# Fitting a nanobody to a Pseudomonas DUF4102 protein

A cysteine in a loop near the N-terminus is the landmark of this site on the target, a DUF4102 domain-containing protein from Pseudomonas. Both CDR2 and CDR3 of the starting nanobody rest against it. Every structure and binding change here is a computational prediction, with nothing measured in an experiment.

Target sequence: MRVGCVCSLTTKTVEKIIRAGLAGMTNDGDGLYLKVGRSGGASWIFRYKIAGKSRDMGLGGSPEVSLAKAREKAAEARSRSAHQS

Starting nanobody: QVQLVESGGGLVQPGGSLRLSCAASGSTYEYSTMGWYRQAPGKQRELVAHIFIEVMMLYADSVKGRFTISRDNAKNTVYLQMNSLKPEDTAVYYCNENEGGFDPELLQRPEGARSWGQGTQVTVSS

Numbering runs sequentially along each chain, without an antibody scheme. Changes are always in the binder, and each candidate is built on and compared with the working design, the best so far.

## The N-terminal strand and the helix

The first candidate carries Met57Thr. Met57 packs against the target's Val6 and shares a backbone hydrogen bond with it. Predicted binding is about the same, so the starting nanobody remains the working design. Threonine's contacts are uncertain, but backbone pairing would not need a long side chain.

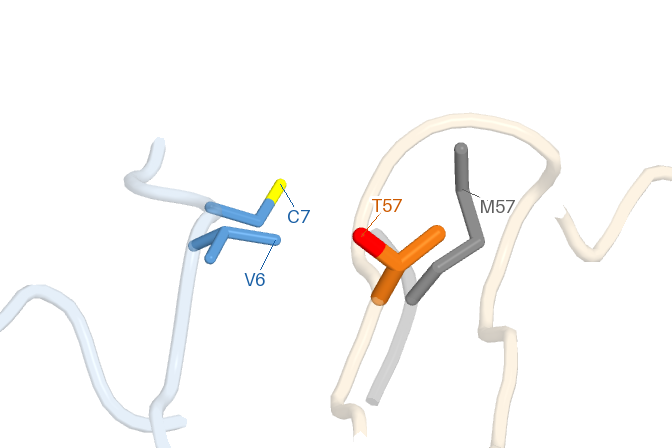
Met57Thr near target Val6 and Cys7, with the old side chain gray, the new one orange and target residues blue. These views use one predicted model apiece and draw its polar contacts as dashes; only those that persist from model to model count as bonds in the text.

Tyr31Asp replaces a CDR1 ring that lies on the target's Ala20 and Leu22. The predicted effect is negative, and the change is dropped. No reliable complex emerges, though a short, charged side chain is probably a poor cover for this nonpolar patch.

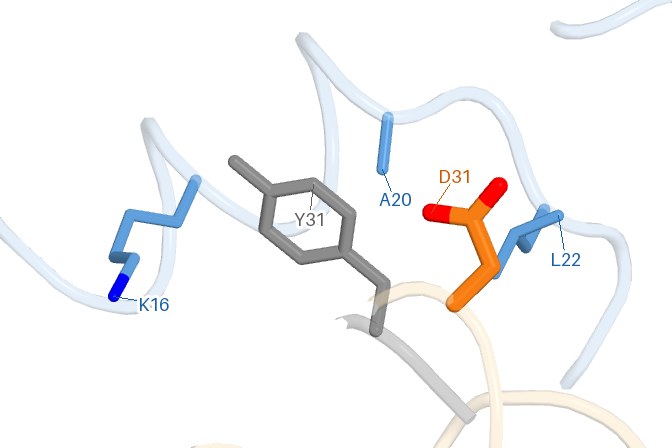
Tyr31Asp laid onto the earlier pose, beside target Lys16, Ala20 and Leu22.

In CDR3, Gly101Phe puts a ring where glycine only grazes the target's Met25 and Thr26. This candidate is predicted to bind more weakly and is set aside. Its placement is uncertain; the loop may lack room for a side chain here.

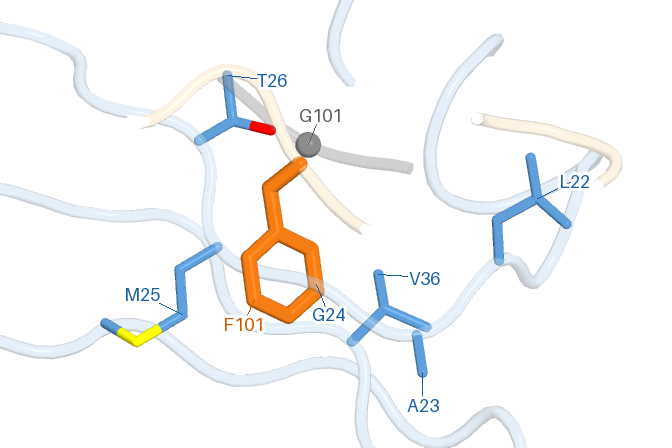
Gly101Phe laid onto the earlier pose, near target Gly24, Met25 and Thr26.

Phe52Leu comes paired with Gln108Gly. Phe52 rests on the target's Ile17, and Gln108 on its Val3. Together their predicted effect is negative, so neither stays. Both remove packing surface, but the model offers no dependable pose and either could be responsible.

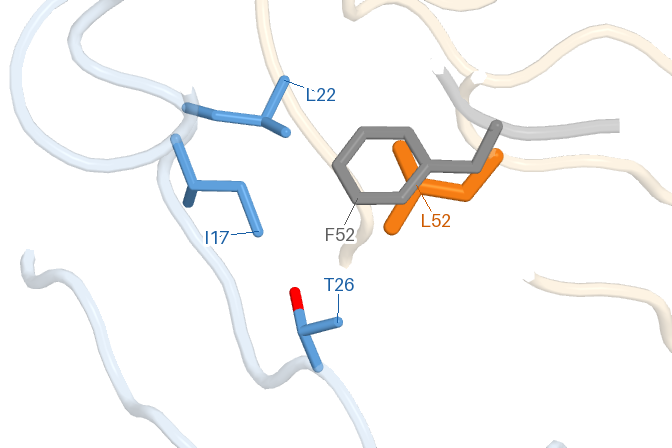
Phe52Leu beside target Ile17, Leu22 and Thr26.

Tyr31Ser and Asp103Asn alter the ring over the target's Ala20 and Leu22 and an aspartate that packs on and hydrogen-bonds to its Tyr33. The pair is predicted to bind more weakly and is discarded. With the pose unresolved, lost nonpolar cover and lost charge are both plausible causes.

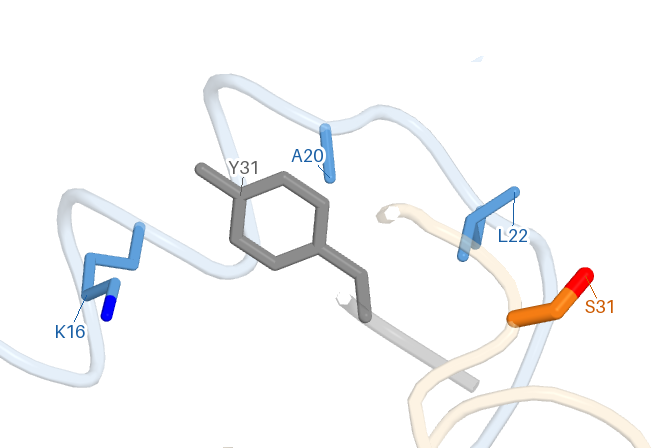
Tyr31Ser laid onto the earlier pose, facing target Lys16, Ala20 and Leu22.

The next candidate combines Tyr31Phe, Ile53Leu, Met57Thr and Leu106Arg. The old residues at 31, 53 and 57 touch the target's Ala20 and Leu22, Thr13, and Val6 respectively, while Leu106 has no steady partner. The predicted effect is positive, and all four enter the working design.

Phe31 covers the same patch, and Leu53 reaches the target's Ile17 as well as Thr13. Thr57 only brushes the strand, and Arg106 makes no lasting contact. Extra hydrophobic packing on the helix may help, but no change can be credited individually.

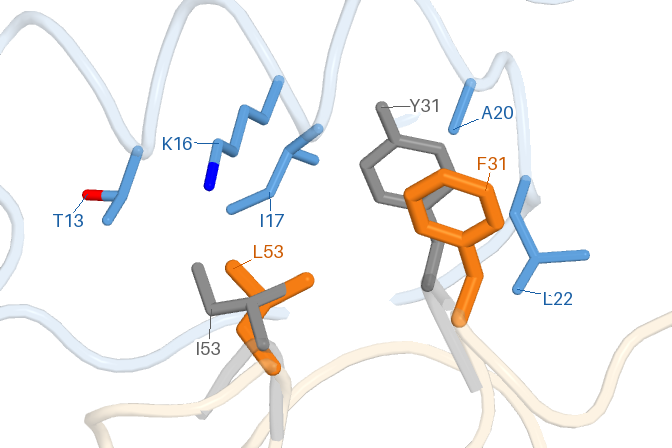
Tyr31Phe and Ile53Leu against target Thr13, Lys16, Ile17, Ala20 and Leu22.

## The CDR2 edge and the CDR3 backbone

Val55Thr adds a hydroxyl to a residue that just skims the target's Val6 and Thr13. The predicted effect is neutral, and the working design stands. Thr55 still skims Val6, so the position seems too peripheral to mind the polarity. Elsewhere, binder Phe102 meets target Thr26 and binder Glu105 forms a salt bridge with target Arg47, without evident benefit.

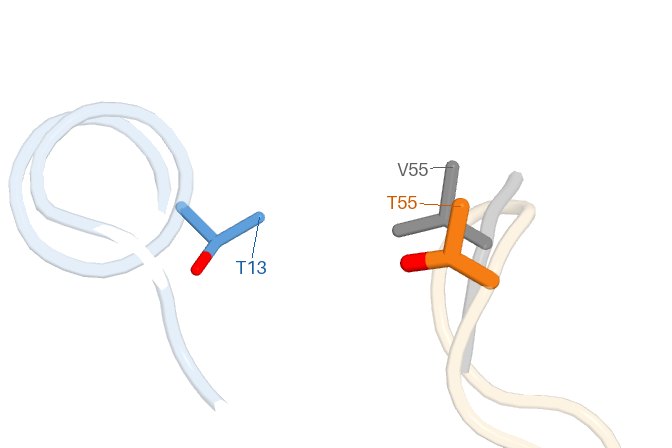
Val55Thr near target Thr13.

Gly101Ala adds only a methyl group to the glycine beside the target's Met25 and Thr26. The candidate is predicted to bind much more weakly and is rejected. It has no trustworthy pose. Since both alanine and phenylalanine do poorly, the loop probably needs glycine's close approach or unusual backbone angles, perhaps so that neighboring Phe102 can pair with the target's backbone.

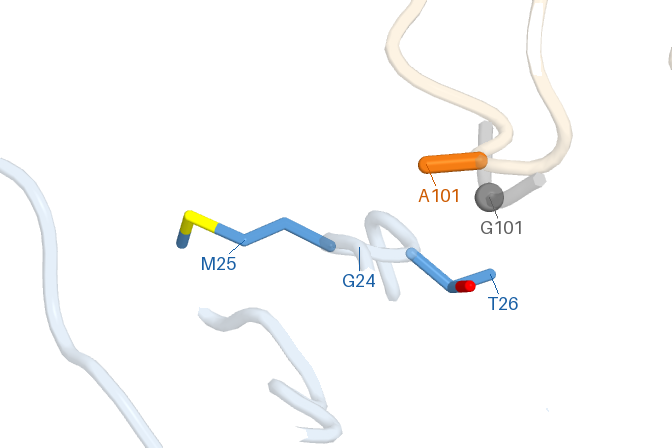
Gly101Ala next to target Gly24, Met25 and Thr26.

## The helix patch and the binder's loop bases

Phe31Tyr restores the hydroxyl to the ring on the target's Ala20 and Leu22. Predicted binding hardly moves, and Phe31 stays. Tyrosine touches the same residues, suggesting that the ring does the work and the hydroxyl is optional.

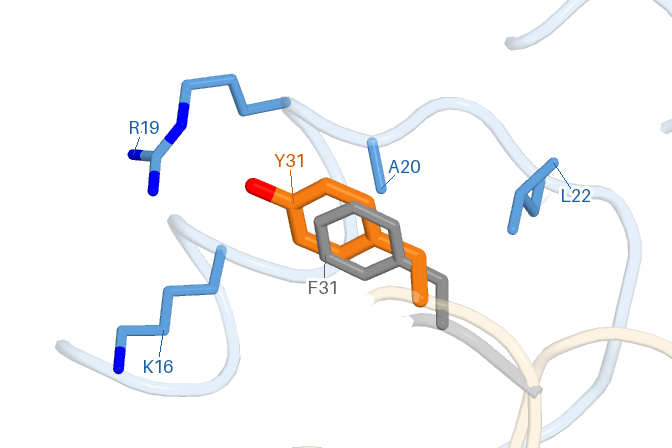
Phe31Tyr among target Lys16, Arg19, Ala20 and Leu22.

Phe31Val, Phe52Asn, Met56Val and Phe102Trp arrive together. On the target, Phe31 covers Ala20 and Leu22, Phe52 touches Ile17 and Thr26, and Met56 lies against Cys7, Leu9 and Thr26. Phe102 makes backbone hydrogen bonds with Met25 and Asn27. The predicted effect is strongly negative, and none is kept.

The model cannot place this candidate with confidence. Shrinking several hydrophobic residues while enlarging another plausibly spoils the fit, though their shares cannot be separated.

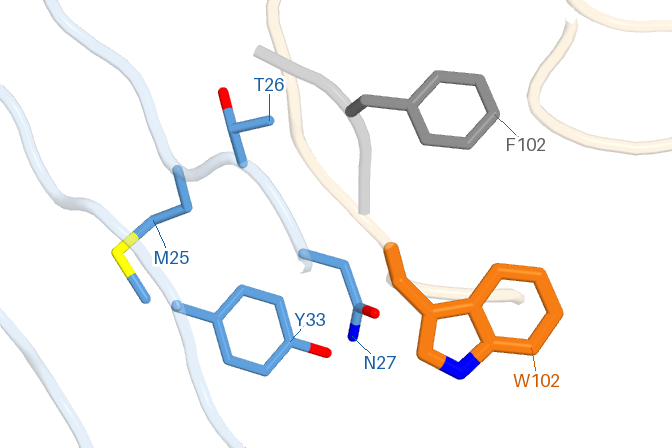
Phe102Trp laid onto the earlier pose, by target Met25, Thr26, Asn27 and Tyr33.

Asn98Tyr changes a residue at the base of CDR3 that has no steady target contact. This candidate is predicted to bind more tightly and becomes the working design. Tyr98 also stays clear of the target, but Phe31 now packs on target Lys16 and Glu105 bridges to target Arg47. The ring may act indirectly by supporting the loops, since that salt bridge also appeared with Val55Thr and brought no gain.

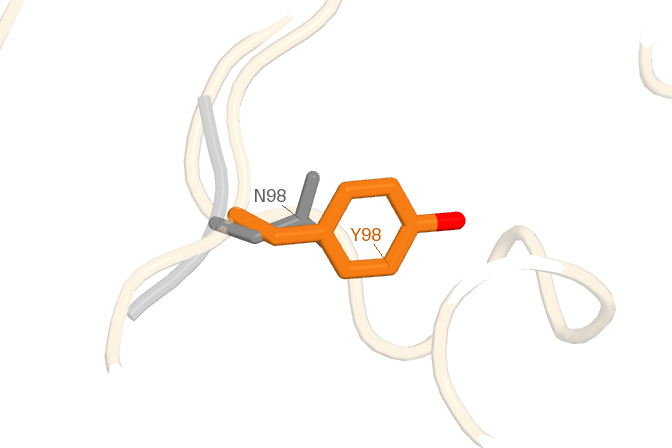
Asn98Tyr, with no target residue close enough to draw.

Thr28Ile is joined by Val55Thr. Thr28 has no regular partner, and Val55 lightly touches the target's Val6. Their predicted effect is positive, and both are carried forward. Ile28 remains off the target and Thr55 keeps the light touch, while Pro104 gains target Cys5 and Leu53 loses target Thr13. Val55Thr was neutral earlier, which points toward Ile28, but the background has changed and the contacts give no clear explanation.

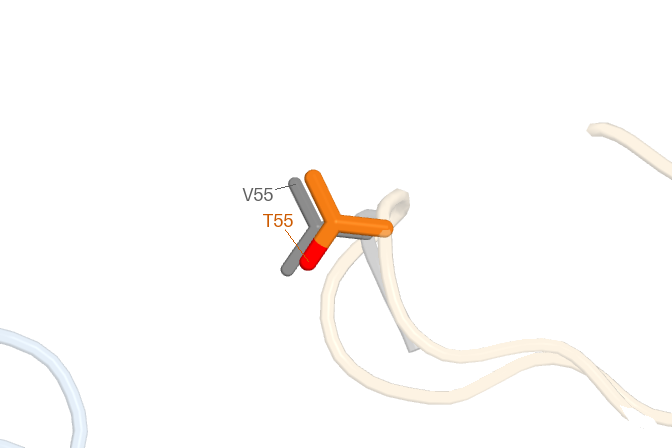
Val55Thr, with no target residue within drawing range.

Tyr29Ser and Gly112Ala alter two residues without stable target contacts. Binding is predicted to be essentially unchanged, so neither is adopted. Ser29 grazes the target's Leu22, and Ala112 finds no steady partner. Phe31 gains target Ile17, but both it and Phe52 lose Leu22, and Glu30 loses its salt bridge to target Lys16. These shifts may roughly cancel.

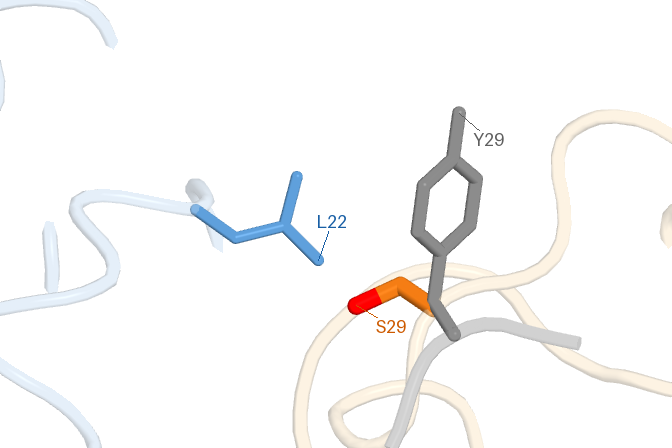
Tyr29Ser near target Leu22.

## The surface around Cys7 and its flanks

Another candidate combines Phe52Leu, Thr55Asn, Phe102Tyr and Pro104Glu. Phe52 packs on the target's Ile17, Leu22 and Thr26, and Thr55 skims Val6. Phe102 covers Cys5 and Cys7 while bonding to the backbone of Met25 and Asn27, and Pro104 rests on Cys5 and Asn27. The set is predicted to bind far more weakly and is abandoned.

No credible pose results. Polar groups near the cysteines, a smaller residue at 52 and the loss of proline's rigidity could each contribute.

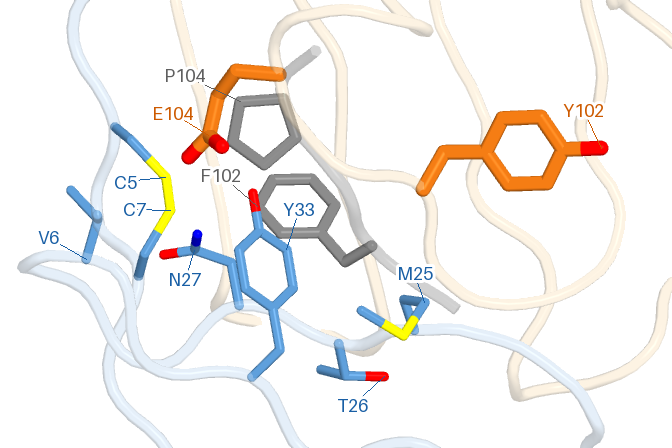
Phe102Tyr and Pro104Glu laid onto the earlier pose, near target Cys5, Cys7, Asn27 and Tyr33.

Thr33Ile and Glu54Asp replace residues that make no steady target contact in the working design. The predicted effect is positive, so both stay. Neither new residue gains a regular partner, but Phe102 adds a backbone hydrogen bond to target Thr26, while Phe52 loses its packing there. The loops may settle differently; the cause is unclear.

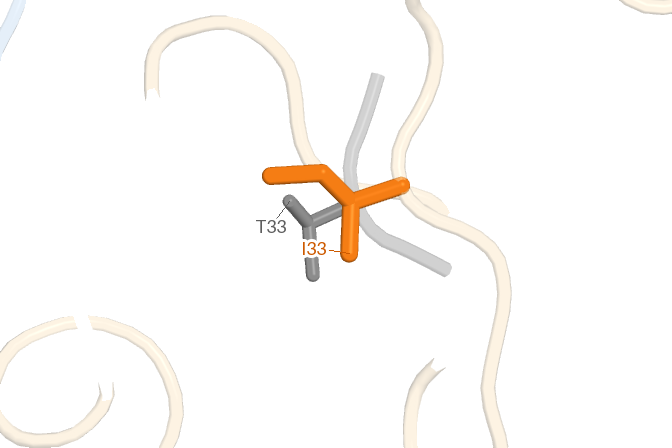
Thr33Ile, with no target residue near enough to show.

Met56Phe swaps a flexible chain lying on the target's Cys7, Leu9 and Thr26 for a ring. The candidate is predicted to bind more tightly and takes over as the working design. Phe56 keeps those partners and also reaches the target's Ser8 and Thr13. The broader, stiffer side chain probably fills the space between loop and helix more completely.

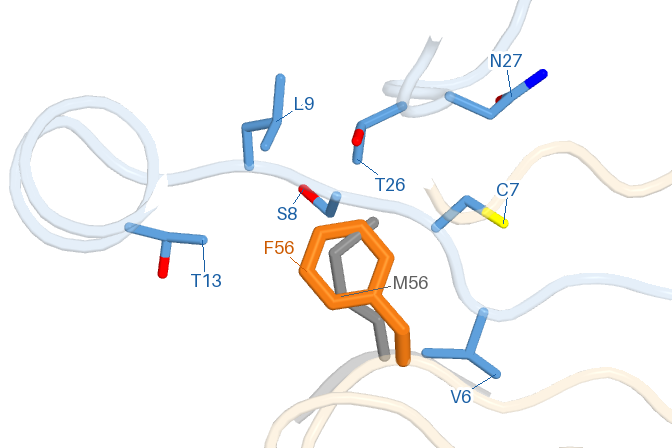
Met56Phe among target Cys7, Ser8, Leu9, Thr13 and Thr26.

Phe31Val is paired with Gln108Arg. Phe31 now touches the target's Lys16, Ala20 and Leu22, and Gln108 its Val3. The predicted effect is strongly negative, and the working design is retained.

Val31 keeps Ala20 and Leu22 but misses Lys16, and Arg108 still meets Val3. Leu53 regains target Thr13 and Asp103 hydrogen-bonds to target Tyr33. However, Glu46 loses target Met1, Asp61 loses target Val3, and the salt bridge from Glu105 to target Arg47 disappears. Thinner helix cover or an added positive charge near the target's arginines could explain the loss.

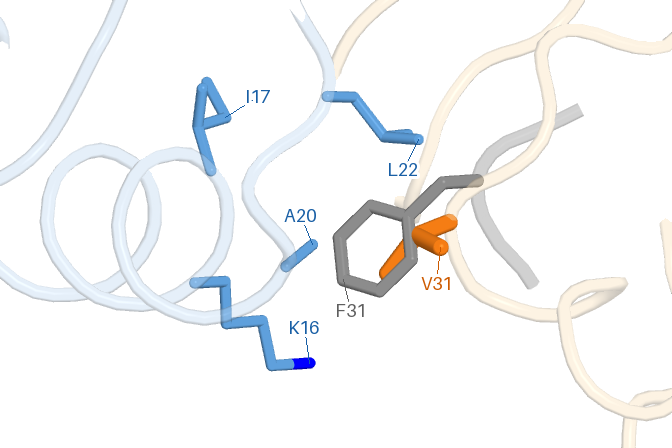
Phe31Val facing target Lys16, Ile17, Ala20 and Leu22.

## What this target wants

The best design overall is the Met56Phe candidate, which also carries Thr28Ile, Tyr31Phe, Thr33Ile, Ile53Leu, Glu54Asp, Val55Thr, Met57Thr, Asn98Tyr and Leu106Arg. It is predicted to bind far more tightly than the start, with a confidently modelled interface.

Final sequence: QVQLVESGGGLVQPGGSLRLSCAASGSIYEFSIMGWYRQAPGKQRELVAHIFLDTFTLYADSVKGRFTISRDNAKNTVYLQMNSLKPEDTAVYYCNEYEGGFDPERLQRPEGARSWGQGTQVTVSS

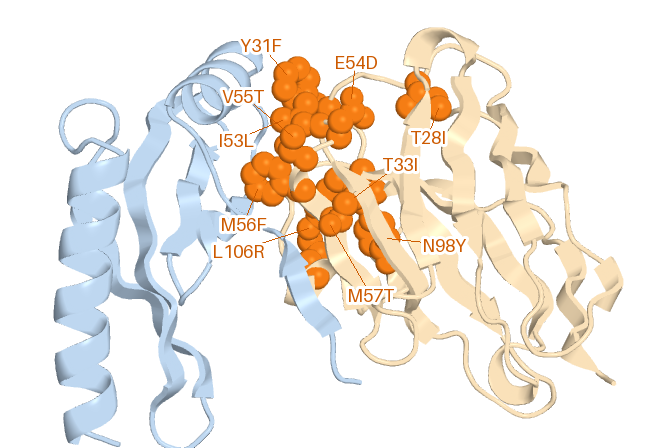
The final complex, with the target pale blue, the binder pale orange and side chains that differ from the start as orange spheres.

The predictions favor backbone pairing flanked by aromatic packing. Binder residues 57, 59 and 61 hydrogen-bond along the target's Val6, Gly4 and Arg2, with Leu58 covering its Val3 and Cys5. Phe102 pairs with target Met25 and Asn27 and, together with Pro104, covers the cysteines.

The best-supported side chain choices are phenylalanine at 56, glycine at 101 and either phenylalanine or tyrosine at 31. Tyrosine at 98 is also favored, apparently as internal support. At the rim, the binder's Glu30 complements target Lys16, and its Asp103 and Glu105 complement target Arg47, although the value of these salt bridges is not isolated.

The predictions argue against a small or charged residue at 31 and against adding a side chain at 101. Phe52, Phe102, Pro104 and Gln108 are also safest left alone, with the caveat that their replacements fared poorly only in combination with other changes.